Nanobody mutations at a mixed polar and nonpolar site on ribosomal protein bL25

A surface that mixes charged and greasy side chains poses a chemical problem: a binder must cover the nonpolar groups without stranding the charges that it cuts off from water. Such a site lies on the L25 domain of the large ribosomal subunit protein bL25, where strands and nearby loops present aromatic, aliphatic, acidic and basic residues. The binder studied here was a nanobody of 113 residues. Every structure and every verdict on binding below came from computation, and none from experiment.

Target sequence: MSTKIAAELRSDFGKGAARQARRDEKIPAVIYGQGSEPVHVLLPARETTLAIRGQAAAELILDIEGTERKVVVKDIQRDPLKQIVEHLDLLVAA

Starting nanobody: DVQLVESGGGLVQPGGSLRLSCAASESIVSIYTMAWYRQGPGEQRELVAVIFRSGGTYYADSVKGRFTISRDNAKNMVYLLMSNLRPEDTAVYYCNRPGRGPWGQGTQVTVSS

Folding the sequences together gives this model.
């Protein structure tokens, strides 16, 4: 039913880090609603793109260092020329 | 480099209202998720409100129903309308794109009777 996707906690930010994530075939994402701070992760680009394809408000199960968290996709940033997913905003599902 | 300048803070009585503004030096508010954060005395910075590119919003539980985030894409502005303010809302308020640094100077909001 829901796709389980491995999520890697992210500690490096900025333009260089985002470009490196794309070279590594990862999508930077932000998870809101998991406490007082947003959680920043990297998601595998191919599995994530497939999981959100054709679904408005897709639901995902993220494995964040052994902890599963159900999330809903709130926003998808795409490169309009390359048609690739550049960034995701995710909200923890209740 | 994009510069974000917060303004609109001040001293207000409990129950009062303020509108904070965030001016961007470039046209970024229409193409990125934007957020307000706050940091009270001796506290860690916490997320307050988010406005997604799609127009959806997210609020921290402590401010839900009292604060409204909005944006004006033509002016490159993000706003935070704060209503029914309480002493616990006293903090320096910052705007930024989530996951980005550096932070601006912020704008001080003080709620005191």

Residues were numbered sequentially along each chain, without an antibody numbering scheme. In the starting model, the nanobody's Leu47, Val50, Phe52, Tyr58 and Pro98 gathered around target Tyr32, while its Thr33 and Arg53 engaged target Asp89 and Asp75, respectively. Each mutant was built from, and compared with, the best design up to that point, called the parent.

Mutant 1. The nanobody received aspartate in place of Arg53 (CDR2) and asparagine in place of Pro98 (CDR3). Arg53 had formed a salt bridge with target Asp75, hydrogen-bonded to Asp75 and the Ile76 backbone, and rested on Gln77; Pro98 had lain against target Tyr32. The pair was predicted to be severely harmful. No reliable binding pose emerged. The new carboxylate may have repelled target Asp75, although losing the rigid proline could also have mattered.

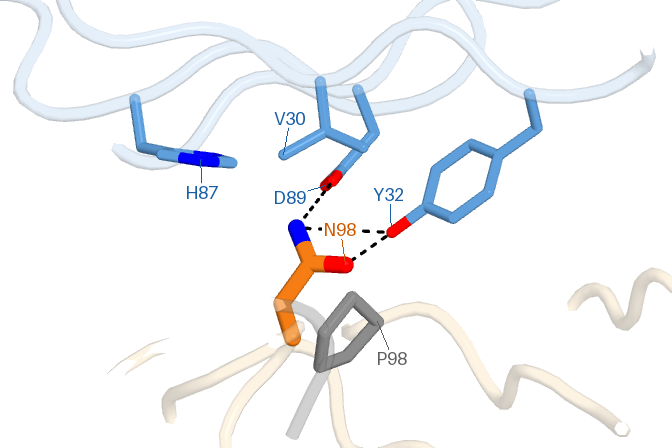
Asparagine in place of Pro98 with target Val30, Tyr32, His87 and Asp89, the old side chain in gray, the new one in orange and target residues in blue. In every panel, a dashed line is a polar contact in that particular model; the text goes by what most predictions agree on, which may be fewer bonds.

Mutant 2. Glutamine was placed at Thr33 (CDR1) and tyrosine in place of Phe52 (CDR2). Thr33 had hydrogen-bonded to target Asp89, and Phe52 had nestled among target Tyr32, Lys74, Asp75 and Asp89. Predicted binding was greatly reduced. The complex could not be modelled with confidence. Both replacements were larger and both positions bordered target Asp89, so crowding was a plausible cause.

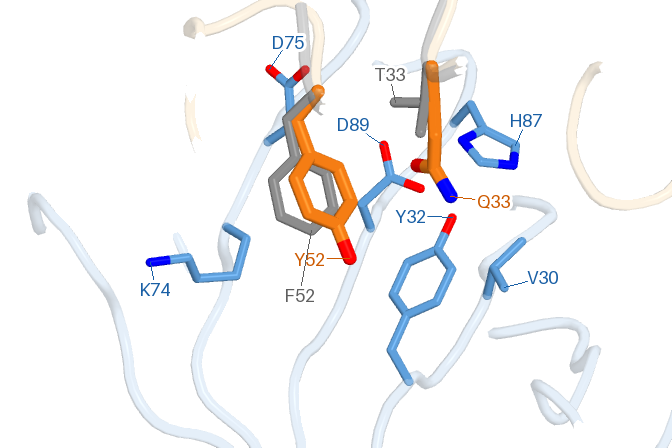
Glutamine in place of Thr33 and tyrosine in place of Phe52, overlaid on the parent's pose near target Tyr32, Lys74, Asp75 and Asp89.

Mutant 3. This mutant carried threonine in place of Arg53, the salt-bridge partner of target Asp75, and glutamate in place of Arg100 (CDR3), which had only grazed target Gly14 and Lys15. It was superior by the score and became the parent. Thr53 hydrogen-bonded to target Asp75 through both backbone and side chain, and Glu100 formed a salt bridge with target Arg22. Nanobody Thr33 and Leu47 gained hydrogen bonds to target Gln77 and Glu37, respectively, while Pro98 eased away from target Tyr32 and nanobody Arg97 came near the like-charged Arg22. A short hydroxyl side chain appeared sufficient for Asp75, and an acid may have suited the basic patch, but the two contributions were not separated.

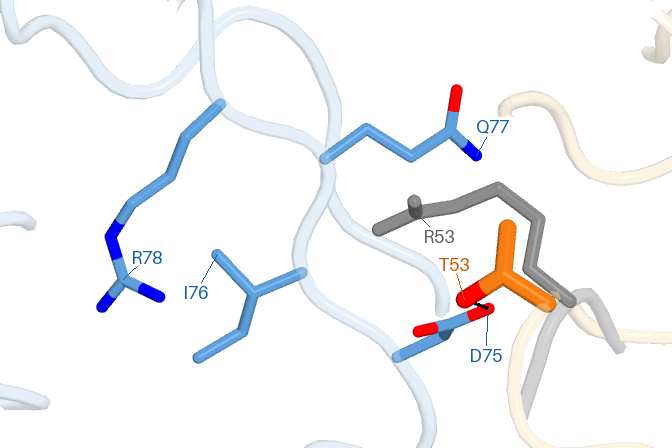
Threonine in place of Arg53 with target Asp75, Ile76, Gln77 and Arg78.

Mutant 4. Asparagine in place of Ser54 (CDR2) was combined with arginine in place of Gly101 (CDR3). The old residues had made only slight contact, with target Asp75 and Phe13, respectively. The combination was predicted to be beneficial and was carried forward. Asn54 hydrogen-bonded to the backbone of target Lys74, and Arg101 lay against target Phe13, although the Glu100 salt bridge disappeared. The longer side chains probably reached surface that had gone unused, with arginine offering a flat, charged group well suited to an aromatic ring.

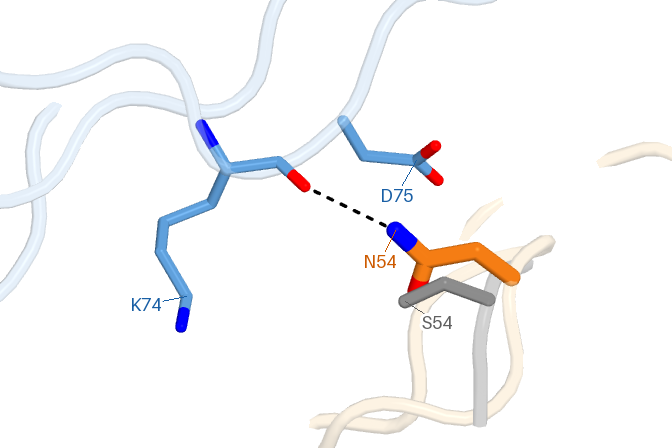
Asparagine in place of Ser54 with target Lys74 and Asp75.

Mutant 5. The mutations were tyrosine in place of Phe52 and phenylalanine in place of Pro98. Phe52 had remained among target Tyr32, Lys74, Asp75 and Asp89, whereas Pro98 now only brushed target Val30, Tyr32, His40 and His87. This pair was predicted to be strongly deleterious. The model gave no dependable pose. Tyr52 had now appeared in two very poor mutants, suggesting little room for its hydroxyl, though it was never tested alone.

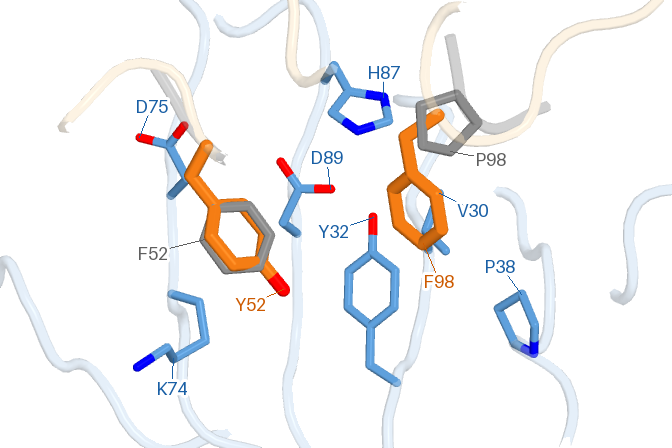
Tyrosine in place of Phe52 and phenylalanine in place of Pro98, overlaid on the parent's pose near target Val30, Tyr32, Asp75, His87 and Asp89.

Mutant 6. CDR1 received phenylalanine in place of Ile28, which had no persistent target contact, and lysine in place of Ile31, which had skimmed target Gln77. Predicted binding was essentially unchanged, and the parent was kept. Phe28 found no lasting partner, and Lys31 stayed at the fringe of Gln77. Both positions probably lay too far out for their chemistry to affect the interface directly.

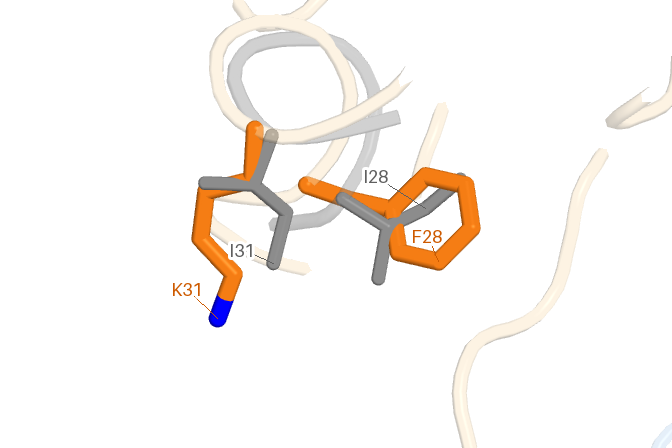
Lysine in place of Ile31 and phenylalanine in place of Ile28, with no target residue near enough to draw.

Mutant 7. Phenylalanine in place of Ile28 was next paired with asparagine in place of Met34, also in CDR1. Neither old residue had held a steady contact with the target. The mutations were predicted to be helpful, and this mutant became the parent. Neither new residue engaged the target, but nanobody Arg97 no longer sat close to target Arg22. An indirect adjustment of the loops may have eased that repulsion; direct contacts did not explain the gain.

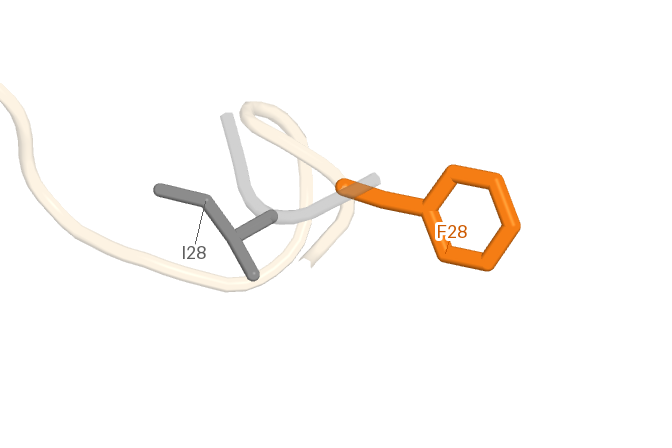
Phenylalanine in place of Ile28, with no target residue within drawing range.

Mutant 8. The nanobody was given glycine in place of Ile31, at the edge of target Gln77, and asparagine in place of Tyr58 (CDR2). Tyr58 had covered target Tyr32, Gly33 and Leu91 and hydrogen-bonded to the Gly33 backbone. The mutant was inferior by the score. Gly31 remained marginal, Asn58 scarcely reached target Tyr32 and Leu91, and CDR3 lost contacts with target Gly14 and Lys15. A small amide was probably unable to replace a broad ring on this nonpolar patch.

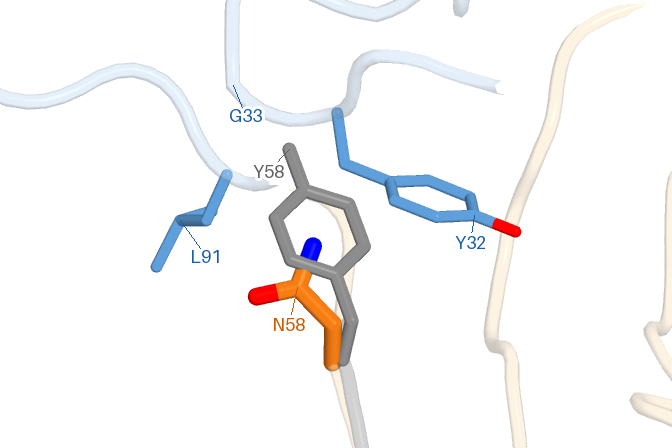
Asparagine in place of Tyr58 with target Tyr32, Gly33 and Leu91.

Mutant 9. Arginine was introduced in place of the nanobody's own Tyr32 (CDR1), which had lightly touched target Gln77, with asparagine in place of Arg101, which had rested on target Phe13 and Gly14. Predicted binding was reduced. Arg32 stayed peripheral, Asn101 made only faint contact, and nanobody Glu100 lost a hydrogen bond to the backbone of target Lys15. Smaller rearrangements occurred around nanobody Leu47 and Pro98. Asparagine, like the original glycine, seemed too short to cover target Phe13.

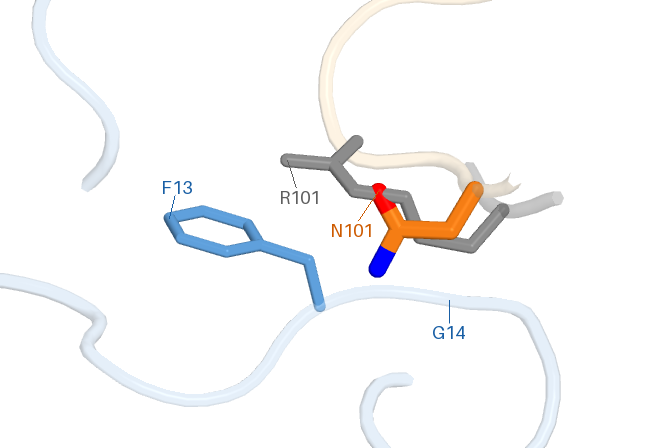
Asparagine in place of Arg101 with target Phe13 and Gly14.

Mutant 10. This mutant had glutamine in place of Ile31, which bordered target Gln77, and serine in place of Val50 (CDR2), which had pressed against target Tyr32. The change was predicted to be very harmful. Gln31 added no firm contact, while Ser50 still touched target Tyr32 and even hydrogen-bonded to it. Since position 31 had tolerated lysine, serine was the likelier cause: its hydrogen bond may not have repaid the loss of nonpolar cover.

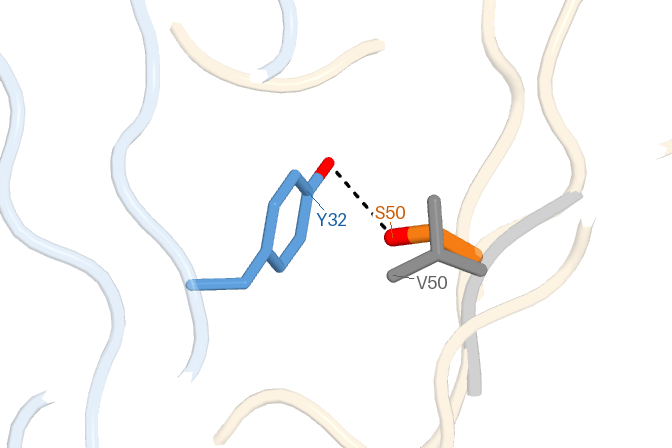
Serine in place of Val50 with target Tyr32.

Mutant 11. Tryptophan in place of Phe52 was accompanied by valine in place of Pro98. The phenyl ring had sat among target Tyr32, Lys74, Asp75 and Asp89, and the proline loosely beside target Val30 and its neighbours. By the score, the mutant was far inferior. Trp52 kept the same partners and Val98 settled on target Val30, but nanobody Leu47 lost its hydrogen bond to target Glu37 and Arg101 left target Gly14. The larger ring or a less constrained CDR3 may have disturbed the fit, though these modest contact changes hardly explained so large a drop.

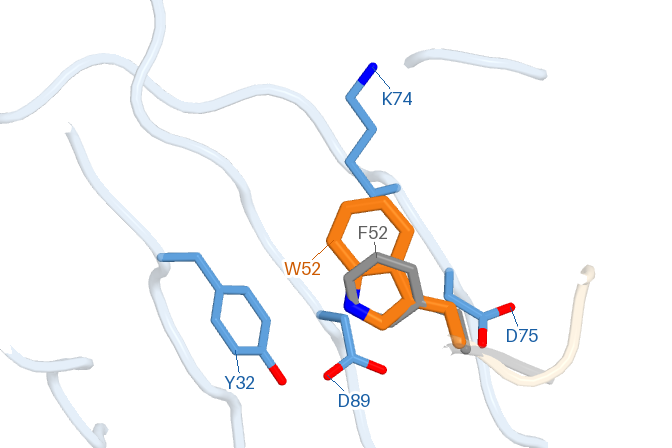
Tryptophan in place of Phe52 with target Tyr32, Lys74, Asp75 and Asp89.

Mutant 12. The same positions, one enclosed beside target Tyr32 and the other lightly touching target His87, received glycine in place of Phe52 and asparagine in place of Pro98. Predicted binding was sharply reduced. Gly52 retained only a trace of contact with target Asp75, while Asn98 hydrogen-bonded to target Gln77 and His87. Nanobody Thr33 exchanged its bonds to target Gln77 and Asp89 for bonding to Asp75. Removing the ring probably left a gap for which the new polar contacts could not compensate.

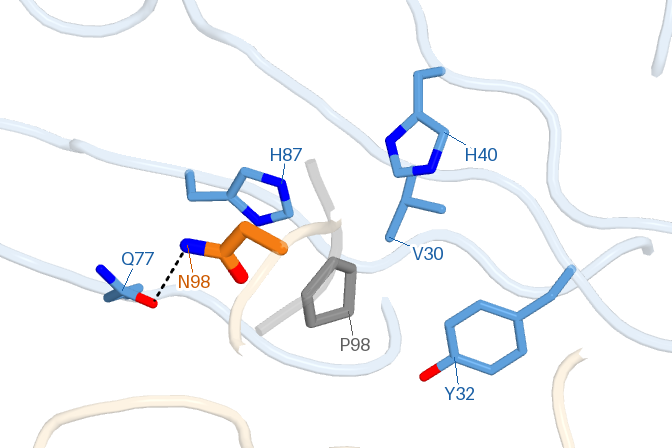
Asparagine in place of Pro98 with target Val30, Tyr32, His40, Gln77 and His87.

Mutant 13. Here the mutations were histidine in place of Phe52, which had spanned target Tyr32, Lys74, Asp75 and Asp89, and tryptophan in place of Pro98, which had made only glancing contacts. Together they were predicted to be highly deleterious. His52 hydrogen-bonded to target Tyr32 and Asp89 but lost Lys74, and Trp98 spread across target Val30, Tyr32, His87 and Asp89. Nanobody Val50 came away from target Tyr32. The added contacts may have come at the expense of the close nonpolar fit around that tyrosine.

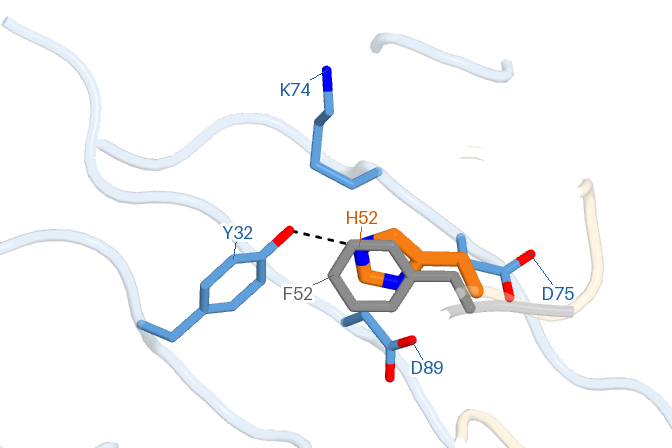
Histidine in place of Phe52 with target Tyr32, Lys74, Asp75 and Asp89.

Mutant 14. Glutamate was introduced in place of both Phe52 and Gly99 (CDR3). Phe52 had adjoined target Asp75 and Asp89 as well as Tyr32 and Lys74, and Gly99 had made a backbone-to-backbone hydrogen bond with target Gly14. The mutant was markedly inferior by the score. No trustworthy pose was obtained. Glu52 would probably have been repelled by the target aspartates, and a side chain at position 99 might have obstructed the close approach of the backbones.

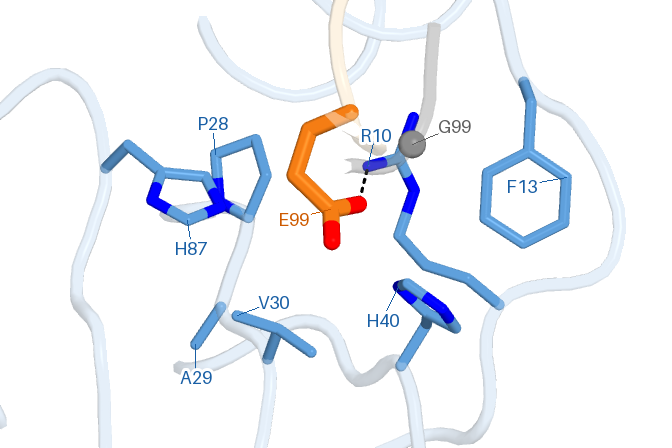
Glutamate in place of Gly99 with target Arg10, Phe13, Val30, His40 and His87.

Mutant 15. Lysine in place of Thr33 was combined with asparagine in place of Tyr58. The threonine had hydrogen-bonded to target Gln77 and Asp89, and the tyrosine had covered target Tyr32, Gly33 and Leu91. Predicted binding was drastically reduced. The pose was left uncertain. Asn58 had accompanied a milder loss in mutant 8, which suggested that lysine added harm. Despite a charge complementary to Asp89 it may, like glutamine, have been too long.

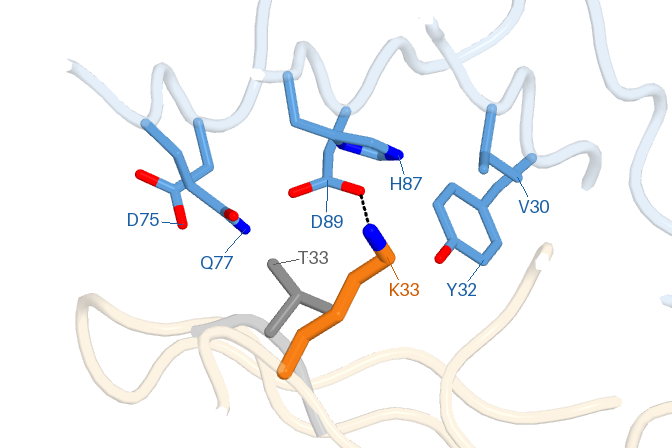
Lysine in place of Thr33 with target Tyr32, Asp75, Gln77, His87 and Asp89.

Mutant 16. This mutant carried arginine in place of Asn54, which had hydrogen-bonded to target Asp75 and the Lys74 backbone, and glutamine in place of Pro98, a loose neighbour of target His87. The pair was predicted to be strongly harmful. Arg54 formed a salt bridge with target Asp75 and Gln98 hydrogen-bonded to His87, but the whole pose shifted. Hydrogen bonds to target Lys74, Gln77 and Glu37 were lost. Accommodating the longer side chains may have pulled the nanobody out of register.

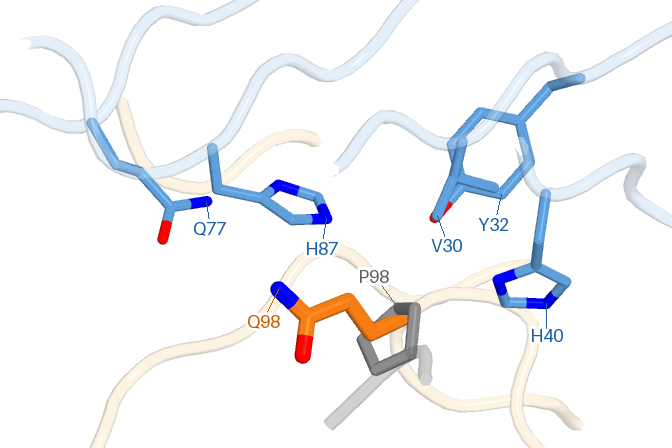
Glutamine in place of Pro98 with target Val30, Tyr32, His40, Gln77 and His87.

Mutant 17. CDR2 received asparagine in place of Thr53 and tryptophan in place of Asn54. Both old residues had hydrogen-bonded to target Asp75, with Thr53 also resting on Gln77 and Asn54 bonding to the Lys74 backbone. These mutations were predicted to be severely deleterious. The model could not place the nanobody with confidence. Changing both residues probably dismantled the hydrogen bonding around Asp75, and the bulky indole may have fitted poorly.

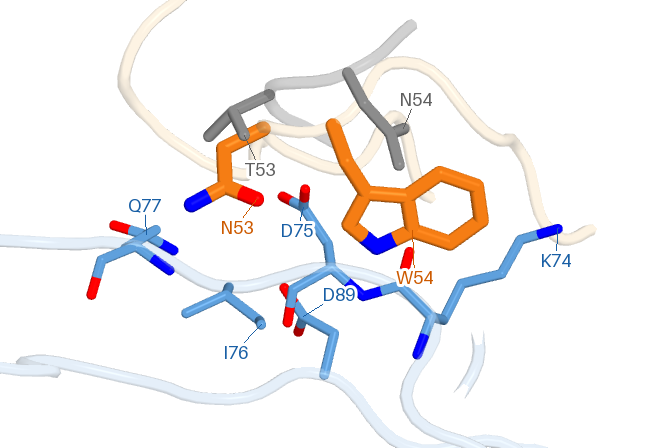
Asparagine in place of Thr53 and tryptophan in place of Asn54, overlaid on the parent's pose near target Lys74, Asp75, Ile76 and Gln77.

The best design overall was mutant 7, which carried Phe28, Asn34, Thr53, Asn54, Glu100 and Arg101. It was far superior to the starting nanobody by the score, and its interface was modelled with confidence.

Final nanobody: DVQLVESGGGLVQPGGSLRLSCAASESFVSIYTNAWYRQGPGEQRELVAVIFTNGGTYYADSVKGRFTISRDNAKNMVYLLMSNLRPEDTAVYYCNRPGERPWGQGTQVTVSS

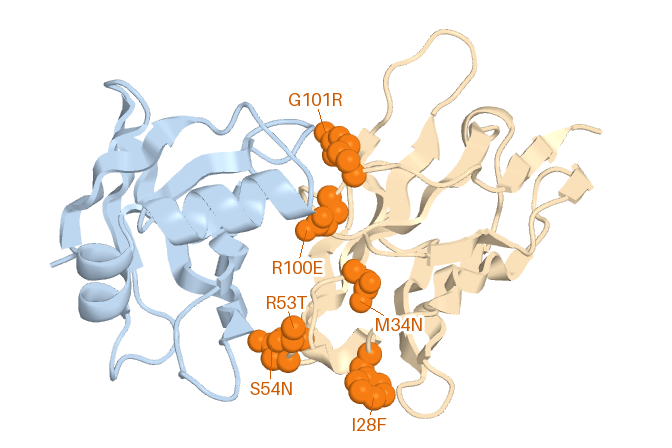
The final complex, with the target in pale blue, the nanobody in pale orange and side chains that differ from the start as orange spheres.

Because mutations were always paired, preferences at single positions remained inferences. The predictions favored nonpolar cover for target Tyr32 and its surroundings, supplied by nanobody Leu47, Val50, Phe52 and Tyr58. Along target Lys74, Asp75, Gln77 and Asp89, they favored compact, neutral hydrogen-bonding residues: nanobody Thr33, Thr53 and Asn54. At target Phe13, Gly14 and Lys15, they favored the backbone approach of Gly99, an accompanying Glu100 and the long side chain of Arg101.

The predictions argued against acids facing the target aspartates, long side chains at nanobody position 33, very large ones at 54 and small polar ones at 50, 58 or 101. Every mutant that replaced Phe52 or Pro98 fared far worse, even when it gained contacts, so the predictions favored keeping both and preserving the close fit around target Tyr32.